Designing a minibinder against acyl-protein thioesterase 1

A binder at this site on acyl-protein thioesterase 1, from leotiomyceta, has to satisfy the backbone hydrogen bonds of a target strand, cover the greasy side chains beside it, and get along with charged loops nearby. Every structure and binding effect described here is computed rather than measured.

The target sequence is: MYASPHPSLRPHPINNTQLDFEESIRNQDEQGILRTRDYFNTLIKEQIDAGIKPSRIVLGGFSQGGAMSVFTGLTNKEKLGGVFGLSCYLLLSDRLKNYTPEDFPNKSTPFFLGHGLEDEIVPHQFGALSVEKMKAFGLEDVSFKSYPGLGHSADPDEIEDLEAFLNKTIPPEGDGQTTAGL

The starting minibinder, 70 residues long, is: MKLRYFLTFETKLKLGDEDAYVIIFIDGSPFDIEEFKEEFKGLKGFTIVDANDKELVLESDDTKIRIQKA

Backbone model:
């Protein structure tokens, strides 16, 4: 457990965002988060039961839906193809171990988080701190992209990066032949 | 986290011999479901397959859009 040896030496007030993030964690609705994860898991299970390989499922979202997608993907018992979160943050980051399977199926799963620098609804530093906590928890493939001039929204540059993420995580599979080449 | 609304996009992708699935969750701020329904009314390739006080579902050949109270 890390603790700062010199809290009295903290930088000037612009660093208040980290303290605000820690306070927001304490105020999170854990029961509601777990109930929502159960719903997301039902949707995932439906597709697995219909024959989609878990490694070919990508889960993602925006804002609170992004936060829930990241939490759901990180703690999932199936290894997913990829997870993304746009303009979001890490839920229950102080107690993730309580909800993560011990074998950590999604440890190596690609995660993509995108965040606008001008976001005044979910401050960009919440996203940045979340990614740091995700890496510290043990996720091995976390990408974080910042978008100058973007607020709490998505722009063409972010959408293009998301498309590249999907092409990477769920590429064409099979015998190497596609209907377009036949 | 207190969610008022889920907007969910679920898309099956045919990529070579193996299907893939993308699920996208967007939370709703307070908004009128009738306004959202109107926005999607003429959406090309989609048919409304369920609409009631708690849920709106649209479907195309490969995509499901679901709006549902949390």
């Amino acid at each position: 457990m890390y603790a700062s040896p010199h809290p009295s030496l903290r930088p000037h007030p612009i660093n208040n965002t980290q303290l605000d993030f820690e306070e927001s964690i304490r105020n999170q609705d854990e029961q509601g988060i777990l109930r929502t994860r159960d719903y997301f898991n039902t949707l995932i299970k439906e597709q697995i039961d219909a024959g989609i390989k878990p490694s070919r499922i990508v889960l993602g979202g925006f804002s609170q839906g992004g936060a829930m997608s990241v939490f759901t993907g990180l703690t999932n018992k199936e290894k997913l193809g990829g997870v993304f979160g746009l303009s979001c943050y890490l839920l229950l980051s102080d107690r993730l171990k309580n909800y993560t399977p011990e074998d950590f199926p999604n440890k190596s799963t690609p995660f993509f988080l995108g965040h606008g620098l001008e976001d005044e609804i979910v401050p960009h530093q919440f996203g940045a701190l979340s990614v740091e906590k995700m890496k510290a928890f043990g996720l091995e493939d976390v990408s974080f992209k910042s978008y100058p001039g973007l607020g709490h929204s998505a722009d063409p540059d972010e959408i293009e990066d998301l498309e590249a993420f999907l092409n990477k995580t769920i590429p064409p599979e099979g015998d190497g032949q596609t209907t377009a080449g036949l | 986290m207190k969610l008022r609304y889920f907007l969910t996009f679920e898309t099956k992708l045919k990529l070579g011999d193996e299907d893939a699935y993308v699920i996208i969750f967007i939370d709703g701020s307070p908004f009128d479901i009738e306004e959202f329904k109107e926005e999607f009314k003429g959406l090309k390739g989609f048919t409304i397959v369920d609409a009631n006080d708690k849920e709106l579902v649209l479907e195309s050949d490969d995509t499901k859009i679901r709006i549902q109270k949390a």

Residues belong to the binder unless marked as the target's. In the starting model, Y21, I23 and F25 on the binder's second strand pair with the backbone of target R56, V58, G60 and F62, while their side chains reach a target helix. The preceding binder loop, around L15 to E18, lies against the target's I170 to D175 stretch. Each variant is made from the best design so far.

The first variant, D17N with F25M, presumably binds on par with the starting design. In the loop, N17 removes a negative charge near target D175 but loses the hydrogen bonds to target E173 and D175. On the strand, M25 keeps the backbone pairing and trades target L43 and L59 for M68 and S69. Elsewhere, I23 gains target F40, while L15 and D27 lose hydrogen bonds. Gains and losses may cancel, and neither mutation is kept.

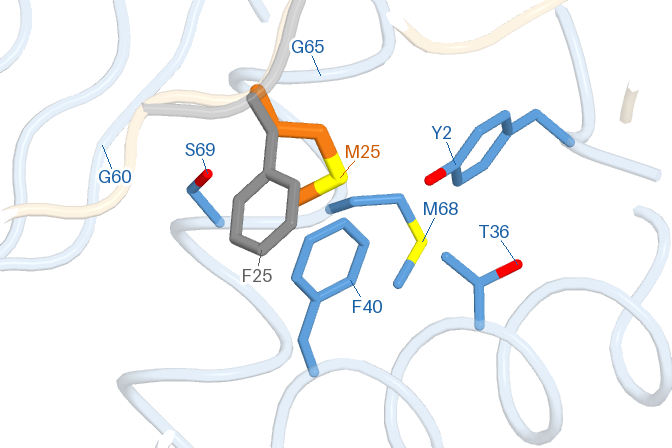
F25M near target F40, G65, M68 and S69, with the old side chain gray, the new one orange and target residues blue. Only one of the repeated predictions is pictured each time, with dashes for its possible hydrogen bonds; the description keeps to bonds found in a majority of the models.

For E10W with G16I, predicted binding is far lower, and the binder finds no reliable placement. E10 on the first strand only grazes target L43 and Q47, as G16 does the target loop around E173. Added bulk may crowd these margins, or the binder loop may need glycine's flexibility. The starting design stays.

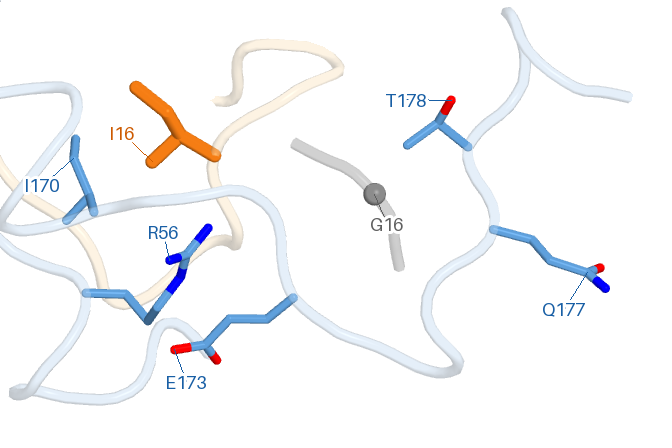
G16I laid onto the earlier pose, near target E173, Q177 and T178.

Introduce L13Y and E18D and what you get is a steep decline in predicted binding, with no trustworthy model of the complex. L13, on the first strand, sits lightly against target I170, while E18 forms a salt bridge with target K53. Aspartate keeps the charge with less reach, and tyrosine needs more room than leucine. Either could be responsible, and both are dropped.

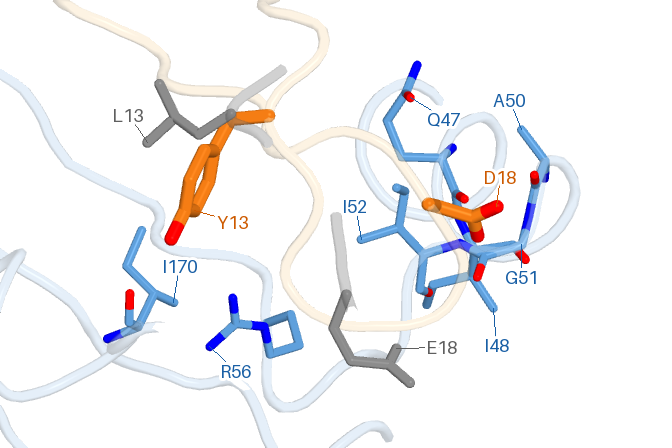
E18D and L13Y laid onto the earlier pose, near target I52, R56 and I170.

In terms of binding the target, L3Y with D27P is predicted to make the binder superior to the best design so far. In the N-terminal loop, Y3 loses leucine's contact with target T36. On the second strand, P27 gives up aspartate's hydrogen bonds to the backbone of target Q64 and G65 and rests against target F62 and S63. Proline may stiffen this segment and avoid the cost of stripping water from a carboxylate, though the two mutations share the credit. Both are carried forward.

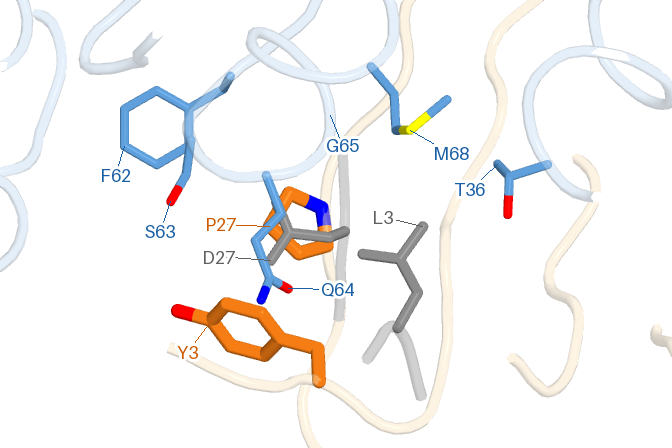
D27P and L3Y with target T36, F62, S63, Q64 and G65.

With K14S and D19I, computed binding is much lower and the binder's position becomes uncertain. Of these loop residues, K14 merely brushes target T179, and D19 has a backbone hydrogen bond with target R56. Aspartate suits turns better than branched isoleucine, so the approach to the pairing strand may be distorted. Neither is kept.

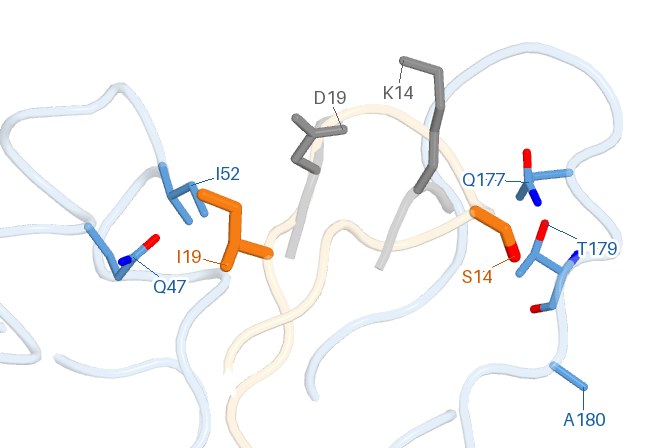
K14S and D19I laid onto the earlier pose, near target I52, Q177 and T179.

Put in L15R and R66M and predicted binding falls sharply, leaving no dependable pose. L15 covers target I170 and pairs with the backbone of target E173, while R66 on the fifth strand hydrogen-bonds to target Y39. Charging a hydrophobic contact and removing a hydrogen-bond donor could each hurt. Both are discarded.

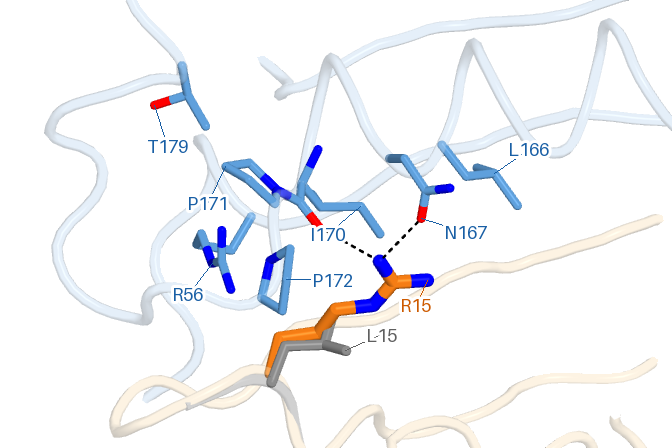
L15R among target R56, I170, P171 and P172.

F25P with Q68R presumably makes binding far inferior, and no convincing complex forms. F25 lies against target F40, L59 and G65, and Q68 on the fifth strand hydrogen-bonds to target Y39. Proline lacks the amide hydrogen needed for full pairing with target G60 and F62, which makes it the natural suspect, although the arginine may contribute. Neither is adopted.

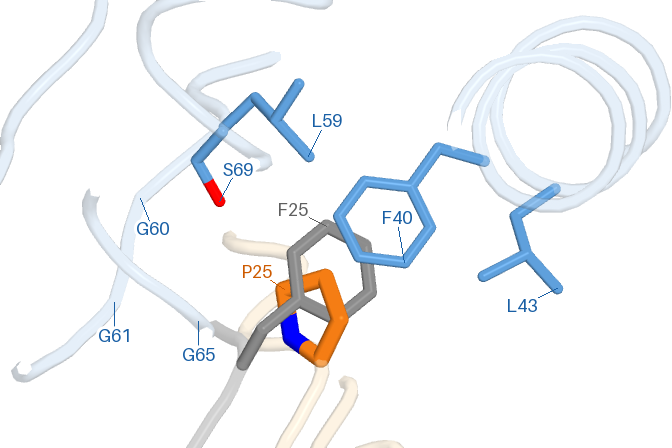
F25P beside target F40, L59, G60 and G65.

For L15E with P27K, expected binding is far lower, without a settled pose. Glutamate brings a charge to where L15 meets target I170, and lysine puts a flexible, charged chain where P27 meets target F62 and S63. Both spots plausibly prefer nonpolar side chains, and L15 and P27 stay.

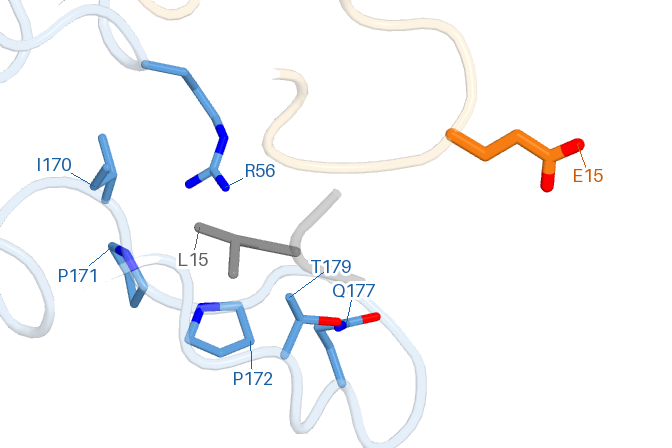
L15E laid onto the earlier pose, near target R56, I170 and P172.

Make E10D and Y21F and the result is a large decline in predicted binding, with the placement unresolved. In the best design so far, E10 skims target L43 and Q47, while Y21 leans on target Q47, I52 and I57 and pairs through its backbone. Phenylalanine should manage the same, so these contacts do not readily explain the loss. Both mutations are dropped.

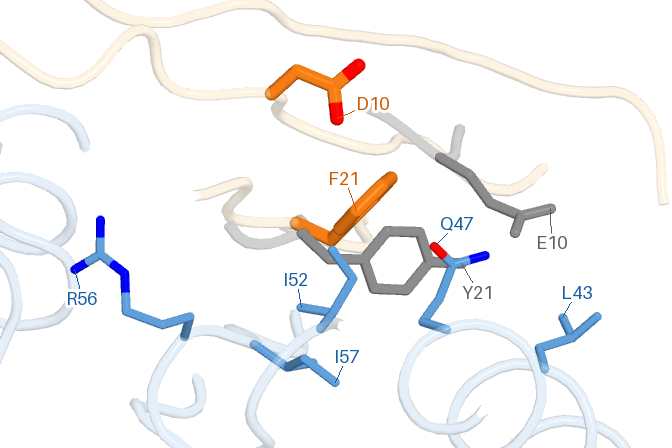
Y21F and E10D with target L43, Q47, I52 and I57.

As modelled, F25I with P30E makes binding superior to that of the best design so far. I25 preserves the backbone pairing and the contacts with target F40, L59 and G65, while loop position 30 has no lasting target contact before or after. Elsewhere, F6 gains target T36, Y21 gains a hydrogen bond to target Q47 while leaving target I57, and D17 nears the like-charged target D175. Isoleucine's preference for strands may help, but its effect cannot be separated from that of E30. Both are carried forward.

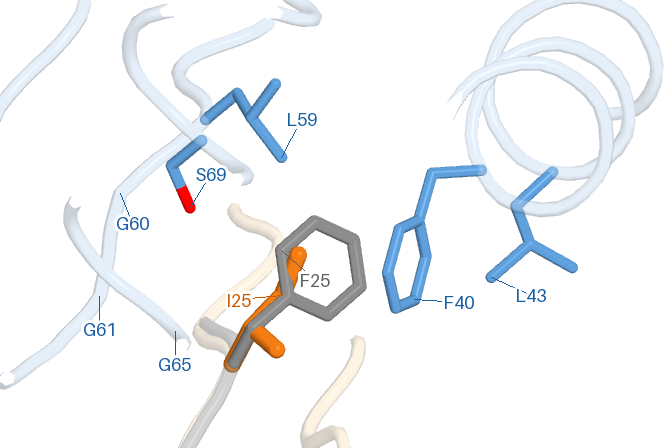
F25I beside target F40, L43, L59 and G65.

With G16N and Y21Q, predicted binding is much lower and no clear pose emerges. G16 only brushes target E173, whereas Y21 both lies against target Q47 and hydrogen-bonds to it. Glutamine can form hydrogen bonds but lacks the ring's broad surface, and asparagine may restrict the loop. Neither is kept.

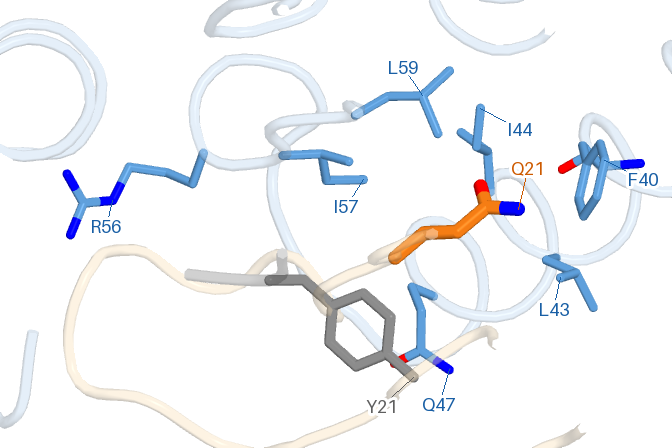
Y21Q laid onto the earlier pose, near target Q47, R56 and I57.

Introduce L13M and I24L and you get essentially no shift in predicted binding. M13 exchanges packing against target L182 for a glancing contact with target I170, and L24 on the pairing strand meets target F84 as isoleucine does. F6 gains target G65, and L15 and D19 gain backbone hydrogen bonds with target R56, to no evident benefit. These hydrophobic swaps seem tolerated but are not adopted.

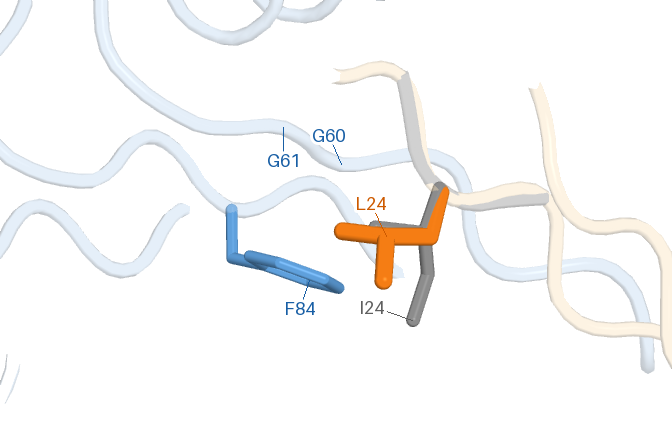
I24L with target G60, G61 and F84.

I24V with I25K presumably leaves binding far inferior, and the binder cannot be placed with confidence. Valine offers less surface than I24 does to target F84, and lysine brings a charge to where I25 nestles against target F40 and L59. Burying that charge seems the likelier cost, though it is not tested alone. Both isoleucines stay.

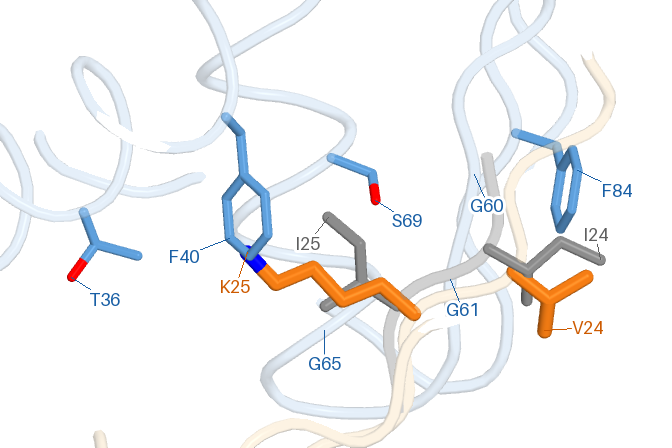
I25K and I24V laid onto the earlier pose, near target F40, G65 and F84.

For K12W with R66W, computed binding is far lower, with no reliable complex. K12 on the first strand hardly reaches target I52, but R66 now lies along target L43 and forms a salt bridge with target E46. Tryptophan cannot supply that charge, and the large rings may be hard to fit. Both are discarded.

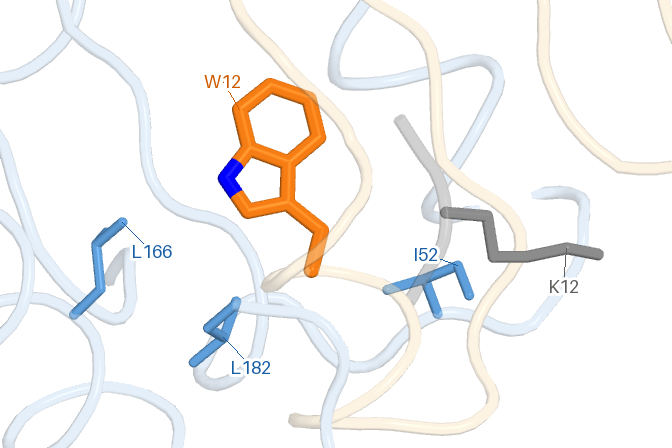
K12W laid onto the earlier pose, near target I52, L166 and L182.

Bring in E18V and F36V and what you get is an improvement in predicted binding. V18 loses the salt bridge to target K53, keeps the contact with target E173 and the backbone hydrogen bond with target R56, and adds packing against that arginine. An exposed salt bridge may be worth less than this snugger fit. Position 36, in the binder's helix, has no steady target contact with either residue but could act through the fold. Both are carried forward.

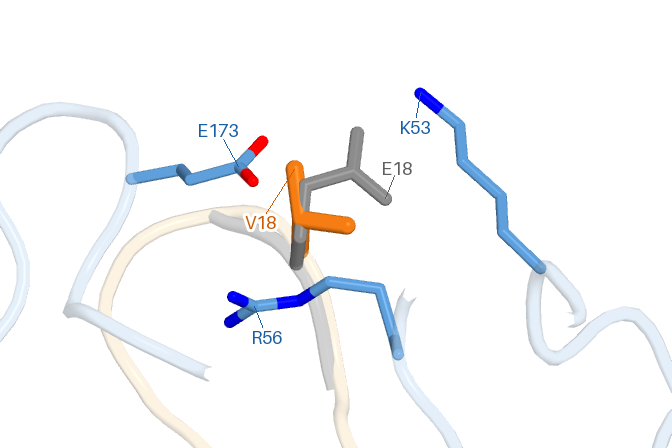
E18V with target K53, R56 and E173.

In terms of binding, G28A with E39L presumably makes the binder inferior to the best design so far. Neither position 28 on the second strand nor position 39 in the helix holds a target contact before or after, so the interface offers no explanation. Neither mutation is kept.

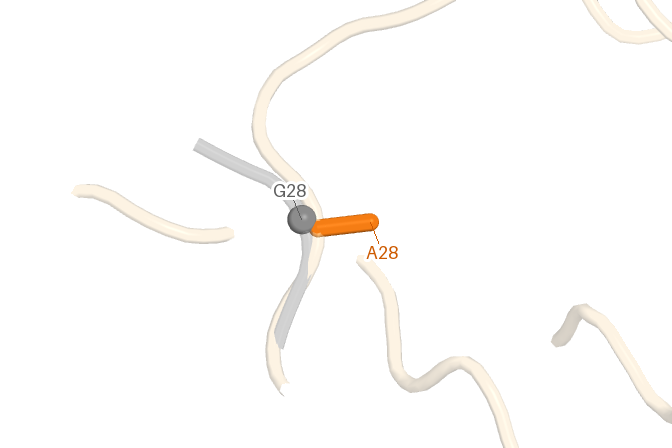
G28A, with no target residue close enough to draw.

For D32N with E39L, predicted binding is far lower, and both are dropped. Loop position 32, like position 39, has no persistent target contact in either form. Removing these negative charges might disturb the binder's fold or electrostatics. E39L is shared with the previous variant, which makes it suspect without isolating it.

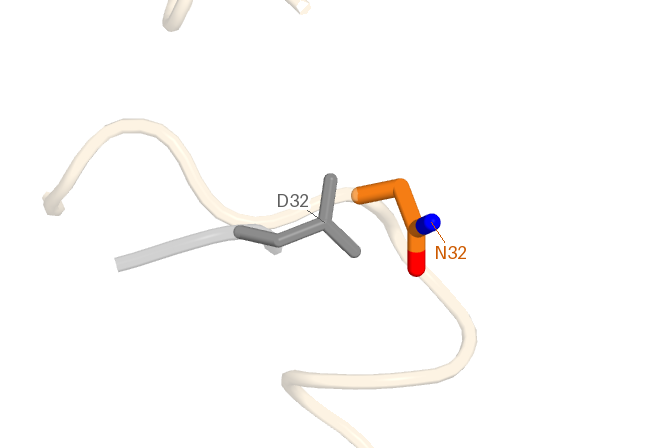
D32N, with no target residue close enough to draw.

The best design overall carries L3Y, E18V, F25I, D27P, P30E and F36V. It is predicted to bind far better than the start, with a confidently modelled interface. Its sequence is: MKYRYFLTFETKLKLGDVDAYVIIIIPGSEFDIEEVKEEFKGLKGFTIVDANDKELVLESDDTKIRIQKA

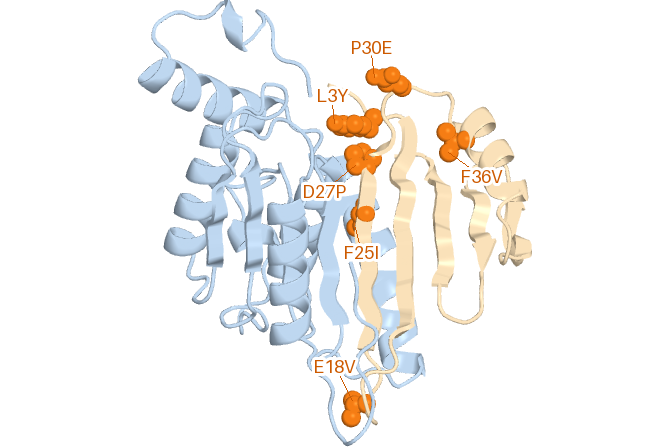
The whole final complex, with the target pale blue, the binder pale orange and side chains that differ from the start as orange spheres.

The predictions favor a binder built around a strand whose positions 21, 23 and 25 pair with the target backbone from R56 to F62. That strand carries tyrosine at 21 against target Q47, isoleucine at 23 against target L59, and isoleucine or leucine at 24 against target F84. Position 25 suits a hydrophobic residue with a backbone NH: phenylalanine and methionine both fit, and isoleucine appears in the best design, followed by proline at 27 against target S63 and Q64.

Around the strand, the favored arrangement has L15 on target I170, glycine at 16, valine at 18 against target R56, and the backbone of L15 and D17 bonded to target E173. The aromatic Y3 and F6 meet target Q64, the polar E55 and Q68 meet target Y39, and R66 supplies a positive charge for target E46. Because the mutations come in pairs, the warnings are inferences, but the predictions argue against charge at 15 or 25, proline at 25, replacing G16, Y21 or R66, and assuming that residues away from the interface are free to change.